The target was a putative bacterial ribose-5-phosphate isomerase B, and the binder was a nanobody (VHH). The site lay where two target helices met neighbouring strands and loops.

Target sequence: MIYLGADHRGFGLKGAIKEKLKLHNFDVVDIGAHNLEEGDDYPEIAFSVAQRVSKDEKSFGILFCGSGAGMCITANKAPGVRATVGVNPDMVRSARSDDNINILCIAADFCSESEAWAMIELFLDTAFDDKPQHARRLDQITHYENSSSH

Starting nanobody: QVQLVESGGGLVQPGGSLRLSCAASGFALKDYINAWFRQAPGKEREGVSWLRRNGILATYVDSVKDRFTISRHNANNTVYLQMNMLKPEDTAIYYCAAGETFSDGLLPSKYAYWGQGTQVTVSS

This is the structural model for those sequences.
């Protein structure tokens, strides 16, 4: 399952990517926003996507906003979520293979639809490499999350 | 060299379950899309399910959706097909395949590597 979320700045790009995902036979749930609303607040949408991804080990999330930073910060508050802002396709491949990211944040103000799609293709087509050093670092992050949760 | 070997087929009653395994040697399954195909007597080979390289996102043909689950275990270099609520129409030879396509994972022509097949028979 792929969960999508966007604020008003990412709304159009989310819509275009949603149609491409459907053409490639992905199962997609659009969490919102469902209407273009100037000044809408991204954290509620980002939390909703992050909570779903956190509870469904067979899922990914893709979030769209202006810079990507706010949604990325918000999504990473959910335990087990590993979100990053995509820079380019090679960076996204590395984040999947090395860091097992499960949420990709797209900076709609700074990339075209074709650039976003190139990143999303690698996000959805790259496996975590399961190298011991990568798994160990992810375990350290998980332990920190659990020990800091009070 | 490069090889895919299926196992776990057999005879089962309607409503029963089987788990097929496909072990790869000579290459890493995680670098490919992985699929199960089946061929019933007198029919063409058809796609059953395929798993994207990420090992998480899967697609199923409608007739097996919610009954079959494809998965991959990278440590064992093995892809599985868990088959539940088996029906007589699921009777076929099941083939494991590996390929490089992004979007057309249910087409046999998109796969370069094939196993020899394992028989699944569902009869009362």
């Amino acid at each position: 399952m792929i969960y999508l979320g966007a604020d008003h700045r990412g709304f159009g790009l989310k819509g275009a990517i949603k149609e491409k995902l459907k053409l490639h036979n992905f199962d997609v749930v659009d969490i919102g926003a469902h209407n273009l609303e100037e000044g809408d607040d991204y954290p509620e949408i980002a939390f909703s996507v992050a909570q779903r991804v956190s509870k469904d080990e067979k899922s990914f999330g893709i979030l769209f906003c202006g810079s990507g930073a706010g949604m990325c910060i918000t999504a990473n508050k959910a335990p087990g979520v590993r979100a990053t802002v995509g820079v380019n396709p090679d960076m996204v491949r590395s984040a999947r293979s090395d860091d097992n990211i499960n949420i990709l944040c797209i900076a709609a103000d700074f990339c075209s639809e074709s650039e976003a799609w190139a990143m999303i293709e690698l996000f959805l087509d790259t496996a975590f490499d399961d190298k011991p050093q990568h798994a160990r670092r992810l375990d350290q992050i998980t332990h920190y999350e659990n020990s800091s949760s009070h | 060299q490069v090889q895919l070997v299926e196992s776990g087929g057999g005879l089962v009653q309607p409503g029963g379950s089987l788990r097929l395994s496909c072990a790869a040697s000579g290459f890493a399954l995680k670098d490919y899309i992985n699929a199960w195909f089946r061929q019933a007597p007198g029919k063409e080979r058809e796609g059953v399910s395929w798993l994207r390289r990420n090992g998480i996102l899967a697609t199923y043909v409608d007739s097996v959706k919610d009954r079959f689950t494809i998965s991959r275990h990278n440590a064992n270099n093995t892809v599985y097909l868990q088959m539940n609520m088996l029906k007589p129409e699921d009777t076929a030879i099941y083939y494991c395949a590996a390929g490089e396509t992004f979007s057309d994972g249910l087409l046999p022509s998109k796969y370069a590597y094939w196993g020899q097949g394992t028989q699944v028979t569902v009869s009362s």

Residues are numbered sequentially along each chain, without an antibody numbering scheme. All structures and effects on binding were computed, and none was measured.

The site combined hydrophobic side chains (M1, F26, F60, W117, L124) with charged ones (K58, E121, D125). The starting nanobody met it mainly through R52, R53, N54, I56 and L57 in CDR2, and F102 and S103 in CDR3. Each mutant was compared with the parent sequence, meaning the best design at that point.

## Mutant 1: N54S

Predicted affinity for N54S: no real departure from the parent sequence. In CDR2, N54 had rested against target F60 and L124 and hydrogen-bonded to the L124 backbone. Serine kept only the F60 contact, which suggested that a small polar residue could do without that hydrogen bond here. The swap was not carried forward.

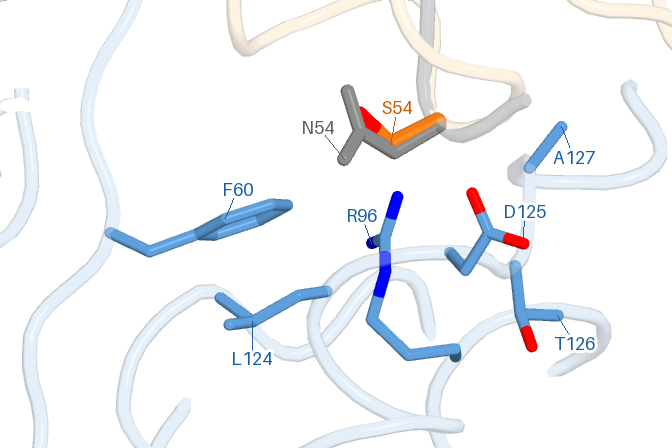
N54S, with the old side chain in gray, the new one in orange, and target residues including F60, L124 and D125 in blue. Dashes in these pictures mark polar contacts in a single prediction; only those that persist from model to model count as bonds in the text.

## Mutant 2: I56Y

The I56Y variant was predicted to lose affinity. I56, in CDR2, had lain against target K58 and F60, while the tyrosine mutant could not be placed with confidence. An aliphatic side chain can pack well against a phenyl ring and the hydrocarbon stem of a lysine, and a rigid phenol may have been too bulky for that space. I56 was retained.

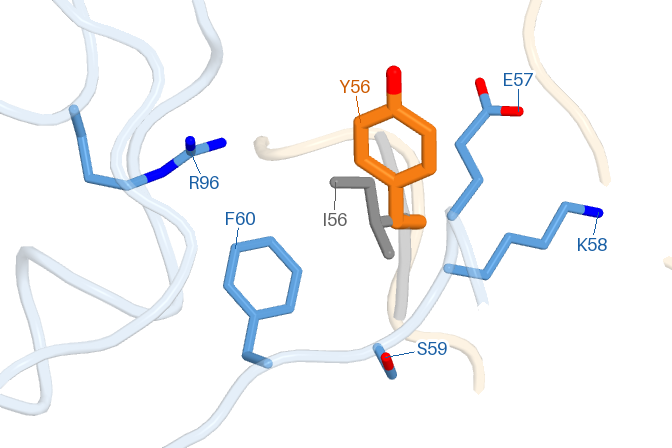
I56Y beside target E57, K58, F60 and R96.

## Mutant 3: F102L

Evaluated F102L. This binder was expected to bind more weakly than the parent sequence. The CDR3 phenylalanine had spanned target H24, F26, W117, E121 and D125. No reliable pose emerged for leucine, but a smaller, nonaromatic side chain would plausibly cover less of this broad, partly aromatic patch. The swap was dropped.

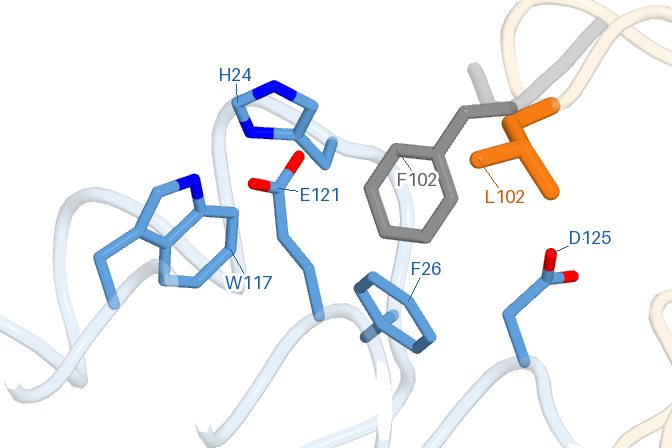
F102L among target H24, F26, W117, E121 and D125.

## Mutant 4: N54Y

Due to N54Y, the modelled interaction was severely undermined. Asparagine had sat close enough to the target to bond with the L124 backbone, whereas the mutant's binding geometry was uncertain. Since serine had been tolerated, the likely problem was too little room for a large ring. The parent sequence kept N54.

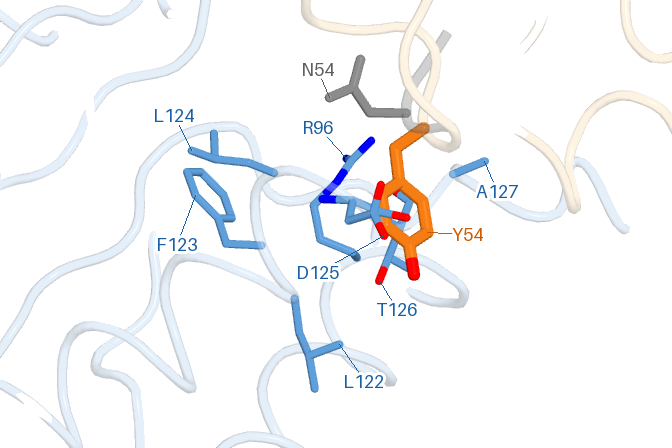
N54Y laid onto the parent's pose, near target R96, L124, D125 and A127.

## Mutant 5: K30V

Computed affinity following K30V turned out essentially unchanged. K30, in CDR1, had only grazed target A127, F128 and D129, and valine merely brushed A127. Removing a positive charge near an aspartate had no evident cost, as might be expected at the rim of an interface. The swap was not adopted.

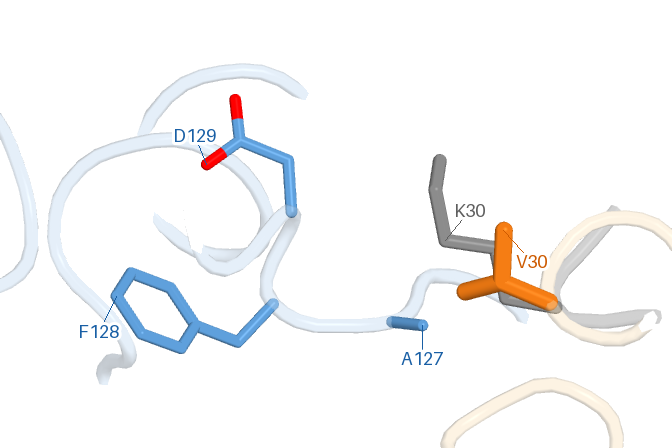
K30V next to target A127, F128 and D129.

## Mutant 6: N54M

With N54M in place, the target was predicted to be engaged less well than by the parent sequence. The mutant gave no dependable pose to compare with asparagine's contacts at target F60 and L124. Methionine is flexible and hydrophobic like those neighbours' side chains in character, but its length may have been hard to accommodate so near the target backbone. N54 stayed.

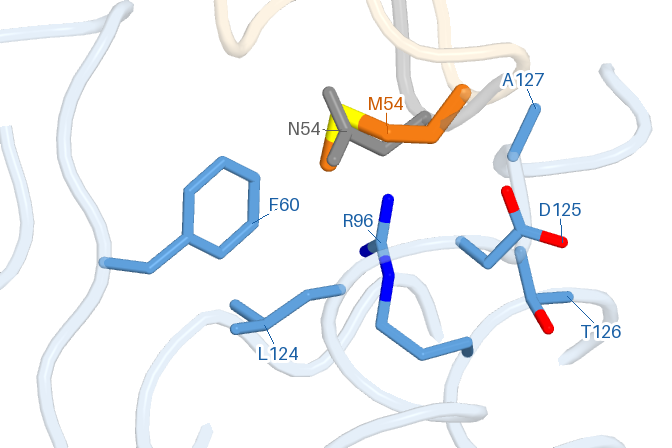
N54M with target F60, R96, L124 and D125.

## Mutant 7: N54K

Predicted affinity for N54K: a steep decline from the parent sequence. A long, charged side chain replaced the compact amide that had bonded to target L124, and the complex could not be modelled confidently. Crowding was again a reasonable inference, perhaps compounded by repulsion from the nearby target R96. The swap was discarded.

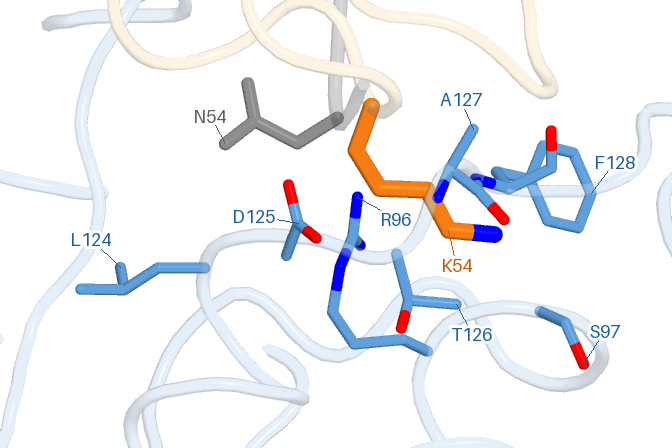
N54K superimposed on the parent's pose, with target R96, S97, L124 and D125.

## Mutant 8: I56L

The I56L variant roughly kept its computed affinity. Leucine sat against target K58 and F60 as isoleucine had, although a hydrogen bond from binder framework residue N74 to target D130 disappeared. Taken with I56Y, this suggested that the position accepted either branching pattern in a medium-sized aliphatic group. With no gain, I56 remained.

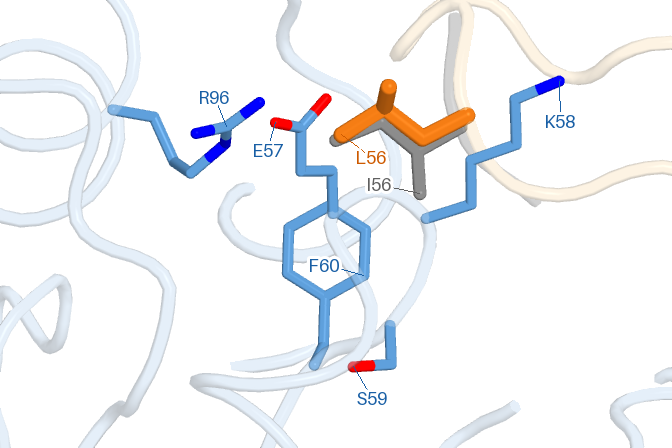
I56L beside target K58, S59 and F60.

## Mutant 9: L57Y

Evaluated L57Y. This binder was predicted to bind far more weakly than the parent sequence. L57, in CDR2, had nestled among target M1, I2, F26 and F60, and no trustworthy placement was found for the mutant. That hydrophobic cluster probably offered neither space for the ring nor a partner for its hydroxyl. L57 was kept.

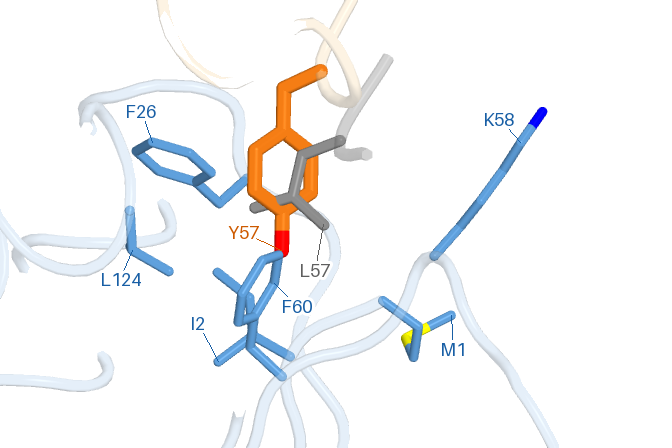
L57Y among target M1, I2, F26, F60 and L124.

## Mutant 10: R52Y

Due to R52Y, the modelled interaction was greatly reinforced. In CDR2, R52 had hydrogen-bonded to the backbone of target H24 and leaned on F26. Tyrosine lay against F26 and D125, and the nanobody shifted on the target.

In the new pose, binder R53 gained a backbone hydrogen bond to target D125. Binder N54 formed a backbone-to-backbone hydrogen bond with D125 and met target A127, giving up its packing against F60 and L124. Binder L57 lost touch with target I2. The benefit may have come as much from this reseating of CDR2 as from the ring itself. R52Y was carried forward into the parent sequence.

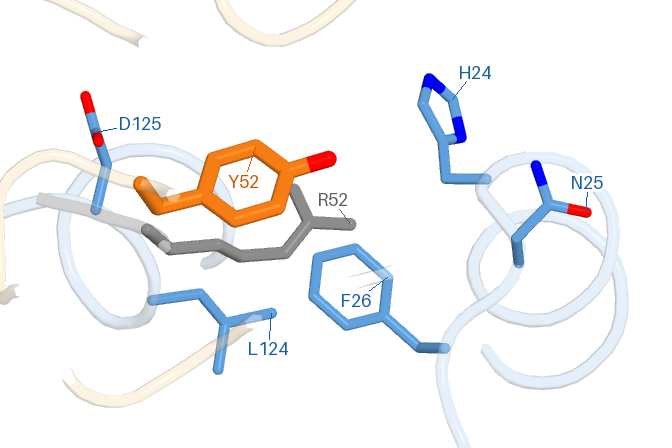
R52Y with target H24, N25, F26, L124 and D125.

## Mutant 11: F102I

Predicted affinity following F102I turned out lower. In the new parent, F102 had covered target F26, W117, E121, L124 and D125, but isoleucine reached only E121 and D125. Binder L57 and T59 also lost contact with target F26, while binder W50 picked up target N25. As with leucine, an aliphatic group seemed unable to replace the ring's reach toward the target's aromatic residues. F102 was retained.

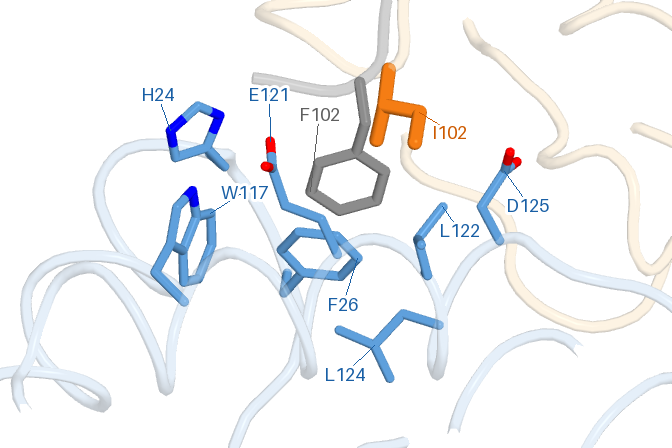
F102I near target F26, W117, E121, L124 and D125.

## Mutant 12: G105V

With G105V in place, the target was predicted to be engaged better than by the parent sequence. G105, in CDR3, had made no consistent contact, and valine only skimmed target H24. Elsewhere, binder I33 came against target D125, and binder S103 lost a hydrogen bond to target E121. These contacts did not clearly explain the gain, though replacing a flexible glycine may have steadied the loop. G105V joined R52Y in the parent sequence.

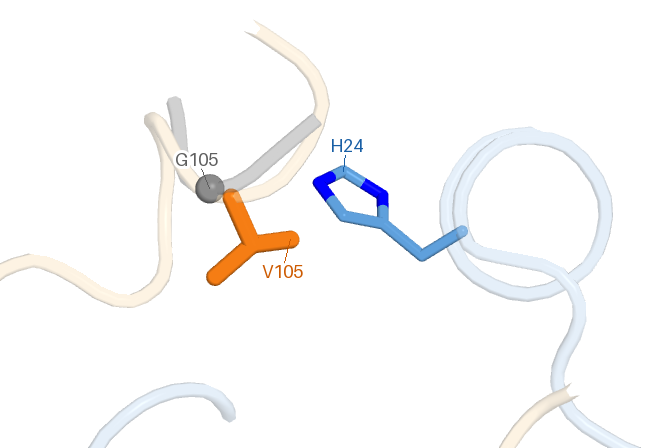
G105V beside target H24.

## Mutant 13: N54V

Predicted affinity for N54V: a large drop from the parent sequence. By then, N54 was hydrogen-bonded to the backbones of target L124 and D125 and rested on A127. The valine mutant yielded no convincing pose. Valine is small, so length could not be the explanation. Its branching next to the backbone, or its lack of a polar group, may have disturbed this close approach. The swap was rejected.

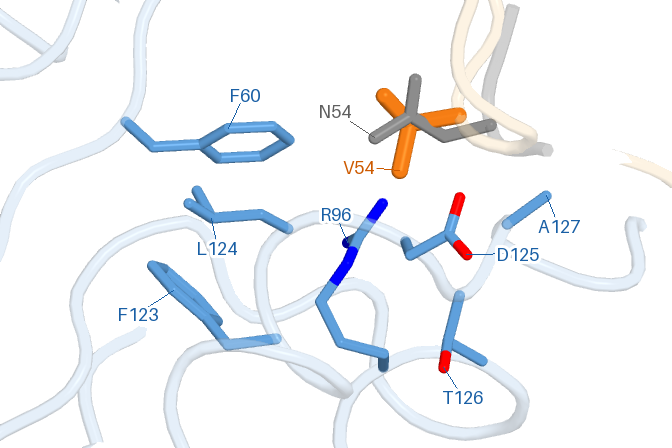
N54V with target F60, L124, D125 and A127.

## Mutant 14: Y52W

The Y52W variant lost a great deal of predicted affinity. Tryptophan touched target F26 and D125 just as tyrosine had, so the contacts did not account for the loss. Aromatic character alone appeared insufficient, and tyrosine's particular size or its hydroxyl may have mattered. Y52 stayed.

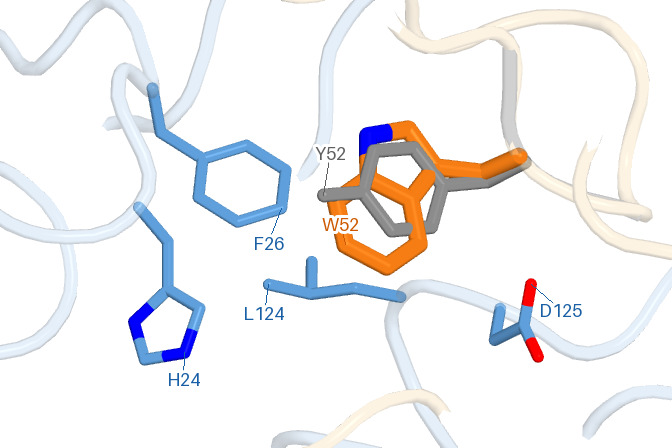
Y52W near target H24, F26, L124 and D125.

## Mutant 15: R53V

Evaluated R53V. This binder was expected to bind much more weakly than the parent sequence. In CDR2, R53 had held target D125 through a salt bridge, a backbone hydrogen bond and packing, and valine kept only the packing. D125 also lost its contacts with binder I33 and Y52 and its backbone bond with binder N54.

Binder Y52 gained a hydrogen bond to the target N25 backbone, and binder N54 and L57 met target F60 and M1, respectively, but these did not compensate. The arginine seemed to organize the wider network around D125, and it was retained.

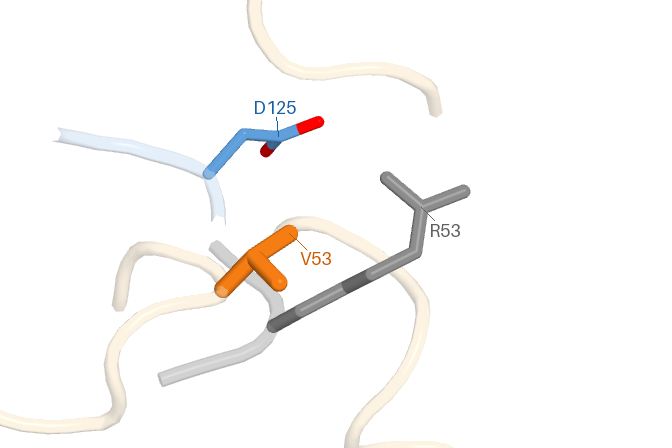
R53V beside target D125.

## The resulting design

The best design overall was R52Y/G105V. It was predicted to bind far better than the starting nanobody, and its interface was modelled with confidence.

Final sequence: QVQLVESGGGLVQPGGSLRLSCAASGFALKDYINAWFRQAPGKEREGVSWLYRNGILATYVDSVKDRFTISRHNANNTVYLQMNMLKPEDTAIYYCAAGETFSDVLLPSKYAYWGQGTQVTVSS

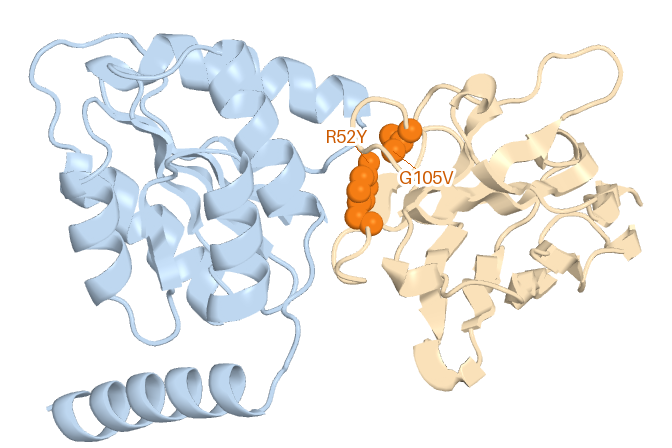
The whole final complex, with the target in pale blue, the binder in pale orange, and the R52Y/G105V side chains as orange spheres.

## What the target wanted from a binder

The predictions favored a binder that surrounded target D125 while covering the hydrophobic surface of F26, F60 and L124. Around D125, they preferred arginine at binder position 53 for the salt bridge, tyrosine at 52 to reach both F26 and D125, and a compact polar residue at 54. Asparagine filled that last role, with serine tested and tolerated only before the pose shifted.

On the hydrophobic surface, they favored isoleucine at binder position 56 (leucine did as well in the starting design), leucine at 57, and phenylalanine at 102, which extended to target W117. Valine was preferred to glycine at 105, possibly for an indirect reason. Binder I33 and T59 added packing, and framework K65 formed a salt bridge with target D27, but none of these was tested by a swap.

The changes to avoid, according to the predictions, were long, bulky or beta-branched residues at 54, tyrosine at 56 or 57, tryptophan at 52, smaller aliphatic residues at 102, and loss of the arginine at 53.